# A nanobody against a Eubacteriales Rho termination factor N-terminal domain-containing protein

## The starting design and how it sat

The starting design was a nanobody (VHH) directed at a Rho termination factor N-terminal domain-containing protein from Eubacteriales, possibly a single domain of it. Every structure and binding effect described here was computed, not measured.

Target: MARIYSKNEKYNGISAGINFVNGVGVSTDSRLLSWFEENGYYILPELEEMNYKELTEYAKSKGLNGIGMKKEELLHILKETEEPNA

Starting design: EVQLVESGGGLVQPGGSLRLSCAASGFTLNKYRMAWFRQAPGKEREGVSGINLILGRTYYADSVKGRFTISSDNAKNTVYLQMNSLRPEDTAVYYCARPSNYPSDILSVDAVLYWGKGTLVTVSS

Backbone model:
């Protein structure tokens, strides 16, 4: 499963059948991933592939302070920012 | 531990070719982005070429398009830069890099997480 990042980090909605929450979507469909990449989206691995330094920098970009948290806590908090709102 | 080890640099005449190699250890290439950067004397380090190995998508700075080709060999965990039609202005230390896994332009110096030690390429008559 790969992560699809919109350049609009605040984007919420459906693009090409993928639901985006705060600029993030996910897919396993390689043809769809290629389409998003061709259209200026970033295609990157799952958060679990980030090391601790990467996770803390990503959390900071989302307005969170992850310094001093364990990697598992960081992953949990970051995934919650990508959950759809009811 | 992530390590990136470049090789293949040397002295070459204008119009010549070199192939740079970057042997990666501590991770499997096929899930990440990889890139080559260069720094000429007195200049800032700049992106040269990148590859997103999730999709096999390649990227090139305008100054090297049509002359340089980035590729990978996943079995050897190695990224290559084939440099053809070399010019004196290509003279630089070339660095293999792994950009961060958070969203960023693949050729952005500021987004690089791991750097290799560099290999010198000199293009001179």
């Amino acid at each position: 499963m790969a992560r699809i990042y919109s350049k609009n980090e605040k984007y919420n909605g459906i693009s090409a059948g993928i639901n985006f929450v705060n600029g993030v979507g996910v897919s396993t469909d390689s043809r769809l991933l290629s389409w998003f990449e061709e259209n200026g989206y970033y295609i990157l691995p799952e958060l679990e592939e980030m090391n601790y330094k990467e996770l803390t920098e990503y959390a900071k970009s989302k307005g969170l302070n992850g310094i001093g948290m364990k990697k598992e806590e960081l992953l949990h908090i970051l995934k919650e920012t990508e959950e759809p709102n009811a | 531990e992530v390590q990136l080890v470049e090789s293949g640099g040397g002295l070459v005449q204008p119009g010549g070719s070199l192939r740079l190699s970057c042997a990666a250890s501590g991770f499997t290439l096929n899930k990440y982005r990889m890139a080559w950067f260069r720094q000429a004397p007195g200049k800032e380090r700049e992106g040269v070429s990148g590859i997103n190995l999730i999709l096999g998508r390649t990227y090139y700075a305008d100054s090297v398009k049509g002359r340089f080709t980035i590729s990978s060999d996943n079995a050897k965990n190695t990224v290559y830069l084939q440099m053809n039609s070399l010019r004196p202005e290509d003279t630089a230390v070339y660095y293999c890099a792994r950009p961060s896994n958070y969203p960023s332009d693949i050729l952005s110096v500021d987004a690089v997480l791991y750097w290799g030690k560099g290999t010198l390429v000199t293009v001179s008559s």

Numbering runs sequentially along each chain and follows no antibody scheme.

The binder's CDR2 loop laid Ile54 against the target strand carrying Ile43 and Leu44, while Leu55, Arg57 and Tyr59 met the helix around target Glu37. In CDR1, Lys31 and Tyr32 reached target Glu49. CDR3 set Pro103 among target Tyr5, Tyr42, Leu44 and Tyr58 and ran alongside the acidic helix bearing Glu54 and Glu57. Each design below was made from, and compared with, the incumbent, the best design at that point.

## CDR2 and the target strand

The first design combined Ile54Gln and Leu55Tyr in CDR2 with Tyr114Phe in CDR3, and was predicted to bind far more weakly. Ile54 had rested on target Ile43, Leu44 and Pro45, Leu55 had touched Leu33, Glu37 and Ile43, and Tyr114 had hydrogen-bonded to target Asn51. A polar glutamine may have suited that nonpolar strand poorly, but no reliable pose emerged to show it.

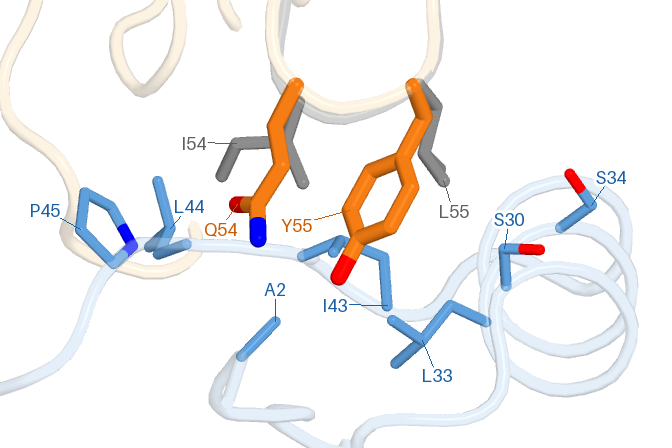
Leu55Tyr and Ile54Gln are laid onto the earlier pose, with old side chains gray, new ones orange and target residues, including Leu33, Ile43 and Leu44, blue. These views use one predicted model apiece and draw its polar contacts as dashes; only those that persist from model to model count as bonds in the text.

Ile54Tyr, together with Asn101Glu and Asp105Thr in CDR3, also gave far worse predicted binding. The complex could not be modelled with confidence. In the incumbent, Asp105 had hydrogen-bonded to target Tyr42, and Asn101 had lain against target Pro45 and Glu54, where an added negative charge might be repelled.

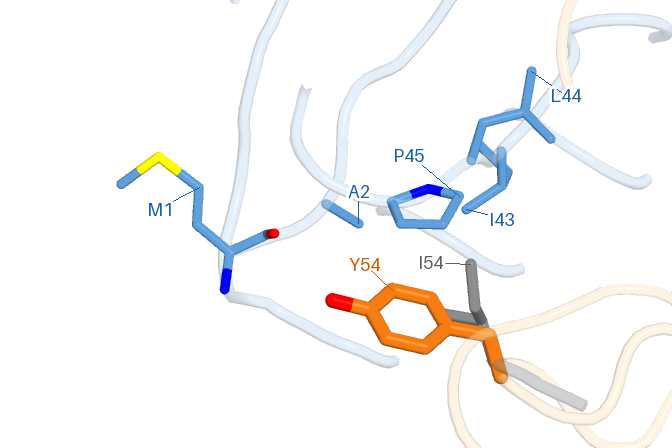
Ile54Tyr is overlaid on the earlier pose near target Ala2, Ile43, Leu44 and Pro45.

A design carrying Asn52Asp and Ile54Met in CDR2 and Leu113Tyr in CDR3 was predicted to bind much worse. Asn52 had hydrogen-bonded to the backbone of target Ile43, and Leu113 had leaned on target Lys53 and Glu54. Aspartate lacks asparagine's side-chain hydrogen-bond donor, which offered one possible cause, although the new pose was too uncertain to read.

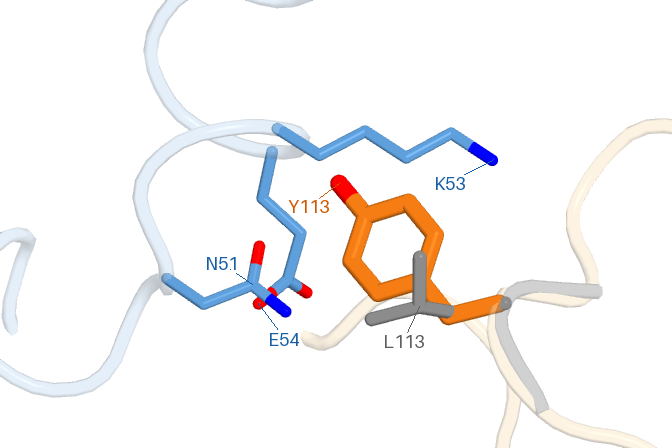
Leu113Tyr is placed on the earlier pose beside target Asn51, Lys53 and Glu54.

Made alone, Ile54Tyr was predicted to weaken binding greatly. The tyrosine touched target Ala2 and gave up the isoleucine's contacts with Ile43, Leu44 and Pro45. This suggested that a compact, branched side chain fitted the strand in a way the larger ring could not.

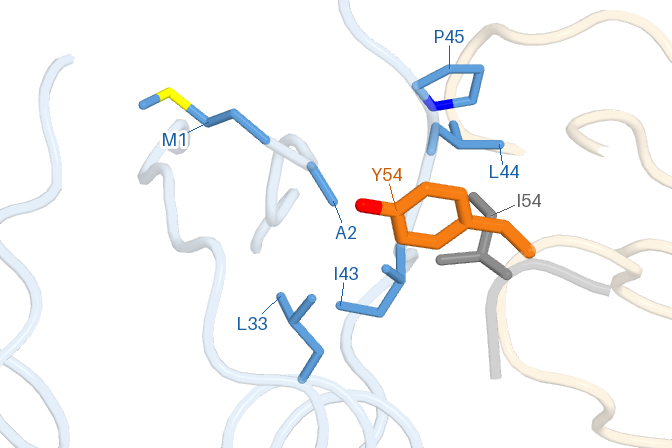
Ile54Tyr is shown with target Ala2, Leu33, Ile43, Leu44 and Pro45.

## CDR3 and the acidic helix

With Tyr102Phe, Ser104Asn and Asp105Gly in CDR3, the nanobody was predicted to bind far more weakly. Tyr102 had lain against target Glu57 and Tyr58, while Ser104 had only grazed target Tyr42. Glycine removed the side chain that had hydrogen-bonded to Tyr42 and may have loosened the loop, but there was no dependable pose, and the changes could not be separated.

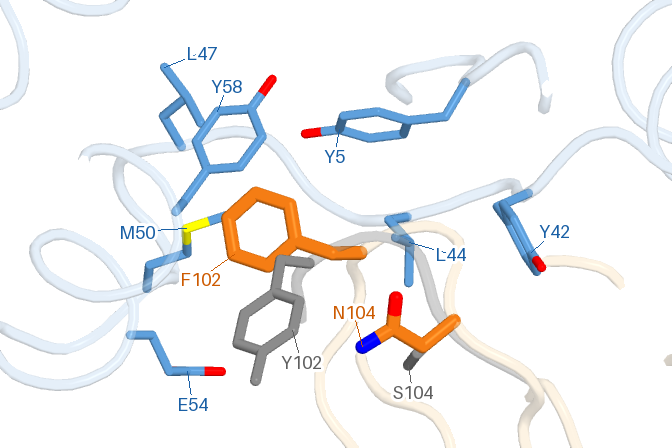
Tyr102Phe and Ser104Asn are overlaid on the earlier pose near target Tyr42, Leu44, Glu54 and Tyr58.

Arg98His, at the base of CDR3, was predicted to make the nanobody bind more tightly, and this design became the incumbent. The arginine's salt bridge to target Glu54 disappeared, and the histidine made no lasting target contact. Elsewhere, binder Tyr32 gained packing against Glu49, while Tyr102 and Pro103 lost theirs against target Tyr58. These contacts did not readily explain the gain, which may have come from a shift in loop shape.

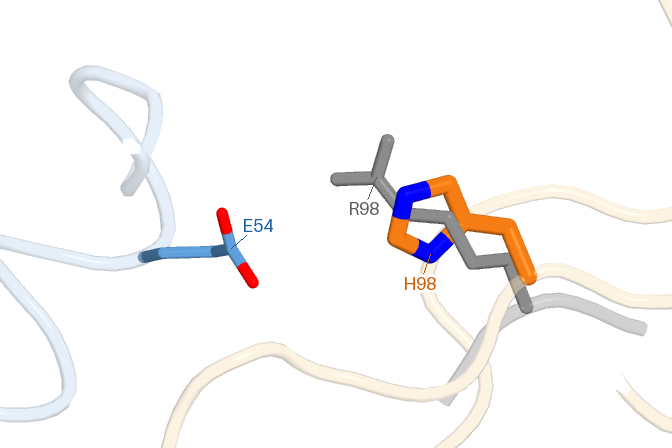
Arg98His is shown beside target Glu54.

## The polar contacts around the site

Tyr32Trp in CDR1, Arg57Leu in CDR2 and Ser104Arg in CDR3 together made predicted binding much worse. Tyr32 had touched target Pro45 and hydrogen-bonded to Glu49. Arg57 had formed salt bridges with target Glu37 and Glu38 and a hydrogen bond with Ser34, none of which a leucine side chain can make. No trustworthy pose was found.

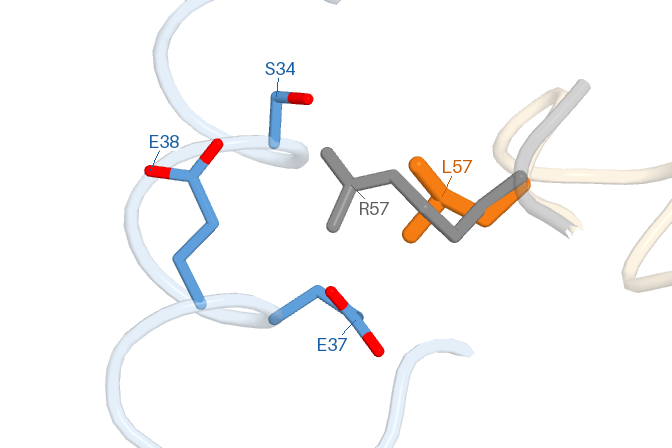
Arg57Leu is laid onto the earlier pose beside target Ser34, Glu37 and Glu38.

The design with only Tyr114Phe added was predicted to bind far more weakly. Without the hydroxyl, the hydrogen bond to target Asn51 was gone, and the ring lay against Lys53. CDR1 contacts shifted too: Lys31 gained a salt bridge to target Glu49, and the Tyr32 hydrogen bond moved to that residue's backbone. The hydroxyl appeared to matter, perhaps by helping to position the loops.

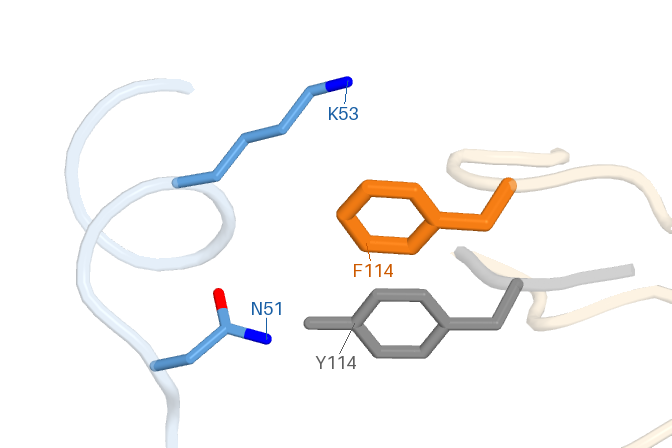
Tyr114Phe is shown with target Asn51 and Lys53.

Combining Tyr32Trp with Ser100Arg and Ser104Asp gave a design predicted to bind far worse. Both CDR3 serines had been marginal contacts, Ser100 near target Leu44 and Glu54 and Ser104 near Tyr42. Larger, charged residues may have fitted badly there, and tryptophan removed the Tyr32 hydroxyl, but the uncertain pose left the cause open.

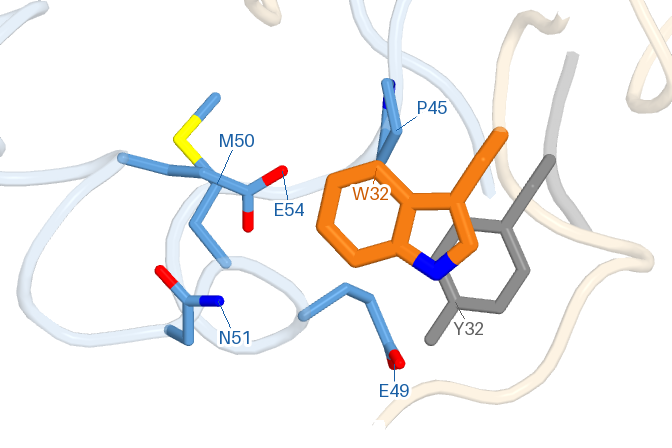
Tyr32Trp is shown near target Pro45, Glu49, Met50, Asn51 and Glu54.

## CDR2 and CDR3 on the target helices

Tyr59Phe in CDR2, with Asn101Ser and Tyr102Ser in CDR3, led to much weaker predicted binding. Phe59 still touched target Glu37 but could not hydrogen-bond to it. Ser101 kept a hydrogen bond to target Glu54 but lost the one made through the backbone, and Ser102 only brushed Glu57, to which the tyrosine had bonded. Binder Arg57 also lost its bond to Ser34, and the CDR1 contacts with Glu49 rearranged. Several polar losses may have added up.

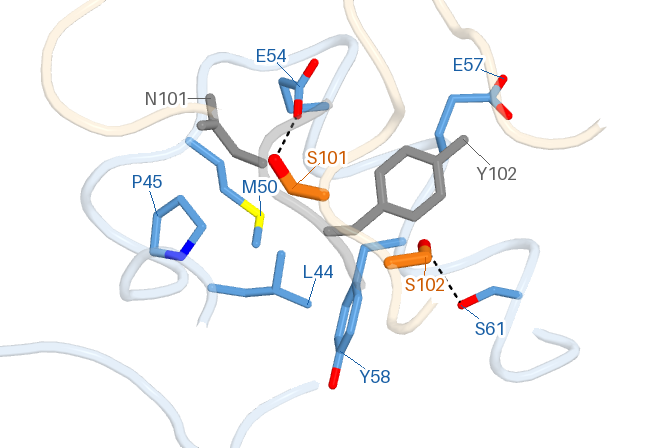
Asn101Ser and Tyr102Ser are shown with target Pro45, Met50, Glu54, Glu57 and Tyr58.

Leu55Phe in CDR2, with Tyr102Arg and Ser104Thr in CDR3, was predicted to bind better, and all three changes joined His98 in the incumbent. Phe55 kept the leucine's contacts with target Leu33, Glu37 and Ile43 and extended to Ser30 and Ser34. Arg102 replaced a hydrogen bond to target Glu57 with a salt bridge and lay along Met50 and Glu54, while Thr104 still hardly met Tyr42. Binder Pro103 regained target Tyr58, and Arg57 lost its bond to Ser34. Broader packing on one helix and a complementary charge on the other were both plausible benefits, though neither was tested alone.

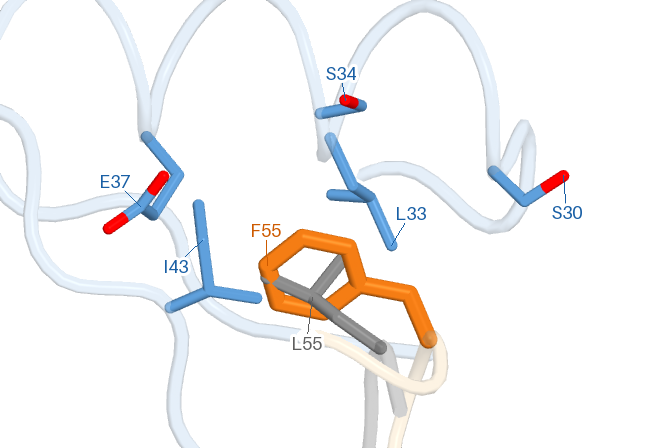
Leu55Phe is shown against target Ser30, Leu33, Ser34, Glu37 and Ile43.

## The middle of CDR3

Asn30Ser in CDR1, with Pro103Val and Thr104Lys in CDR3, was predicted to bind much more weakly. Asn30 had made no consistent target contact and Thr104 very little, whereas Pro103 had nestled among target Tyr5, Tyr42, Leu44 and Tyr58. That made the loss of proline a natural suspect, although the design had no reliable pose.

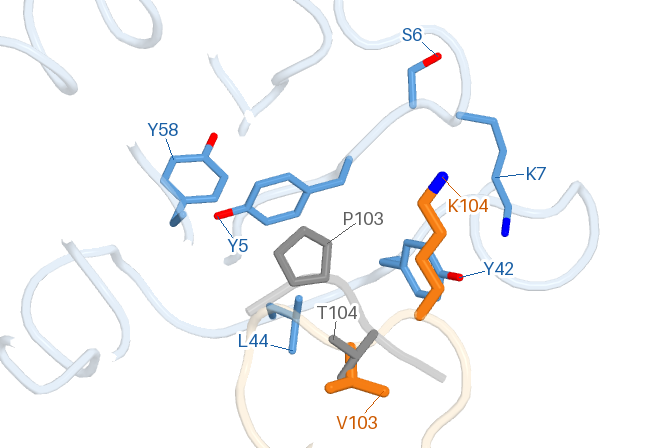
Pro103Val and Thr104Lys are overlaid on the earlier pose near target Tyr5, Lys7, Tyr42, Leu44 and Tyr58.

Predicted binding was far worse with Ile54Leu, Arg57Ala and Asn101Trp. Leucine altered the shape presented to the target strand, alanine removed the salt bridge to target Glu37, and tryptophan put a bulky ring where asparagine had met Glu49, Met50 and Glu54. Any of these could have contributed, and the binder could not be placed with confidence.

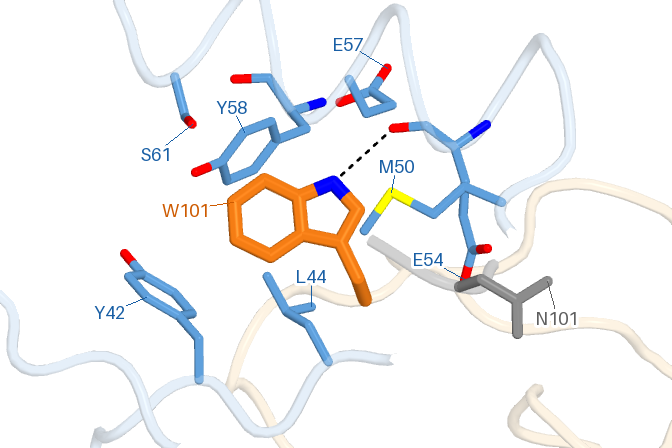
Asn101Trp is shown among target Leu44, Met50, Glu54, Glu57 and Tyr58.

On its own, Asn101Tyr gave a design predicted to bind far more weakly. The asparagine had packed against target Glu49 and Met50, hydrogen-bonded to the Glu49 backbone, and used its own backbone to bond to Glu54. With tyrosine there was no convincing pose. As serine, glutamate and tryptophan had also appeared in losing designs, the site may have needed asparagine's particular size and amide group.

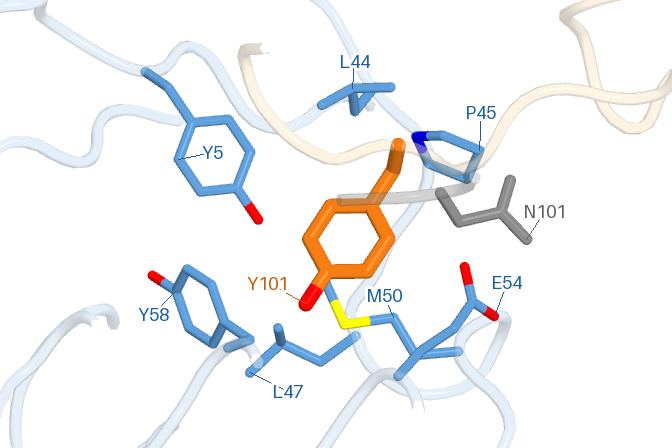
Asn101Tyr is placed on the earlier pose near target Leu44, Pro45, Met50 and Glu54.

Pro103Val alone was predicted to make binding much worse. The proline's seat among the target tyrosines and Leu44 gave way to an uncertain pose. Valine is similarly small and nonpolar, so the ring's shape or its restraint on the backbone probably mattered. This change could have been enough to explain the earlier loss with Asn30Ser and Thr104Lys.

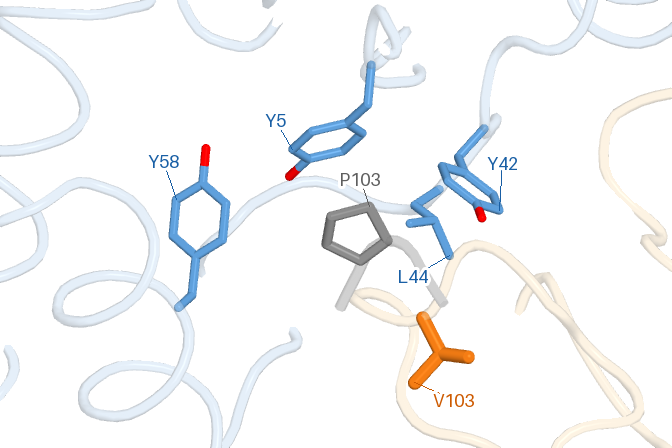
Pro103Val is laid onto the earlier pose among target Tyr5, Tyr42, Leu44 and Tyr58.

## The binder tyrosines near target Glu49 and Asn51

With Tyr32Trp as its only change, the nanobody was predicted to bind far worse. Tryptophan still touched target Glu49 but lost both the hydrogen bond to it and the packing against Pro45. Tyrosine seemed to place a ring and a hydroxyl where the larger indole could not substitute for them.

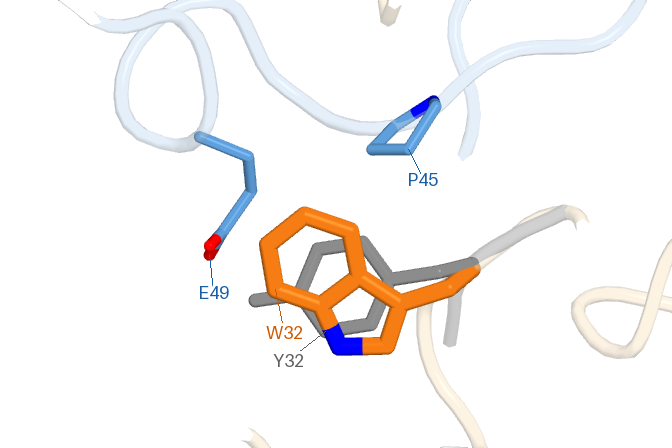
Tyr32Trp is shown with target Pro45 and Glu49.

Tyr114Asn was predicted to weaken binding greatly. In this incumbent Tyr114 no longer had a stable target contact, and the variant had no dependable pose, so the contacts did not explain the loss. Taken with Tyr114Phe, the result suggested that the whole tyrosine might help support the conformation of CDR3.

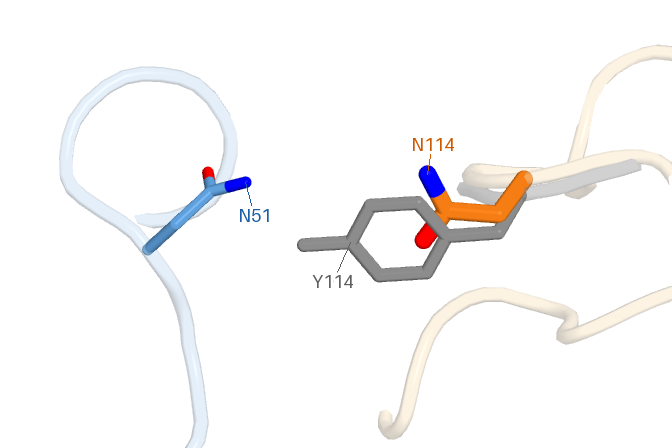
Tyr114Asn is overlaid on the earlier pose beside target Asn51.

## The whole interface

The best design carried Leu55Phe, Arg98His, Tyr102Arg and Ser104Thr. It was predicted to bind far more tightly than the starting design, and its interface was modelled with confidence.

Final design: EVQLVESGGGLVQPGGSLRLSCAASGFTLNKYRMAWFRQAPGKEREGVSGINLIFGRTYYADSVKGRFTISSDNAKNTVYLQMNSLRPEDTAVYYCAHPSNRPTDILSVDAVLYWGKGTLVTVSS

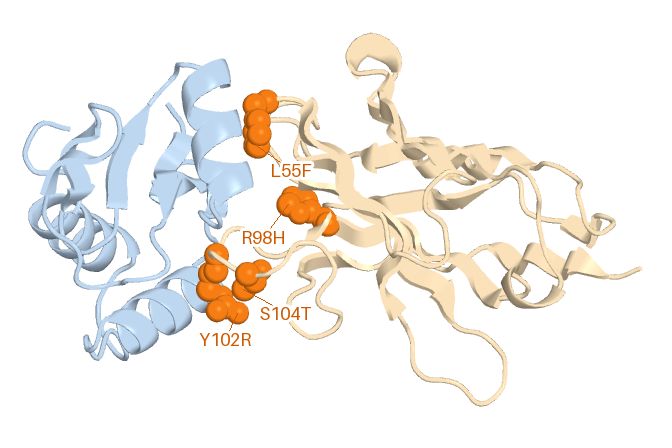
The final complex is shown with the target pale blue, the binder pale orange and the side chains that differ from the start as orange spheres.

The predictions favored a closely fitted nonpolar center, with binder Ile54 on target Ile43, Leu44 and Pro45, and Pro103 among the target tyrosines. Around it they favored specific hydrogen bonds, from Tyr32 to target Glu49 and from Asn101 to Glu49 and Glu54. Single changes supported each of these positions, as well as tyrosine at 114 and histidine over arginine at 98, whose roles seemed indirect.

On evidence from combined changes only, they also favored Phe55 across the helix around target Leu33, and arginines at 57 and 102 facing target Glu37 and Glu57. Binder Asn52, Tyr59 and Asp105 kept their hydrogen bonds to the Ile43 backbone, Glu37 and Tyr42, respectively.

The predictions argued against larger aromatic residues at binder positions 32, 54 and 101, valine at 103, and phenylalanine or asparagine at 114. Acidic as the site was, positive charge was not favored everywhere, since giving up the Arg98 salt bridge came with better predicted binding.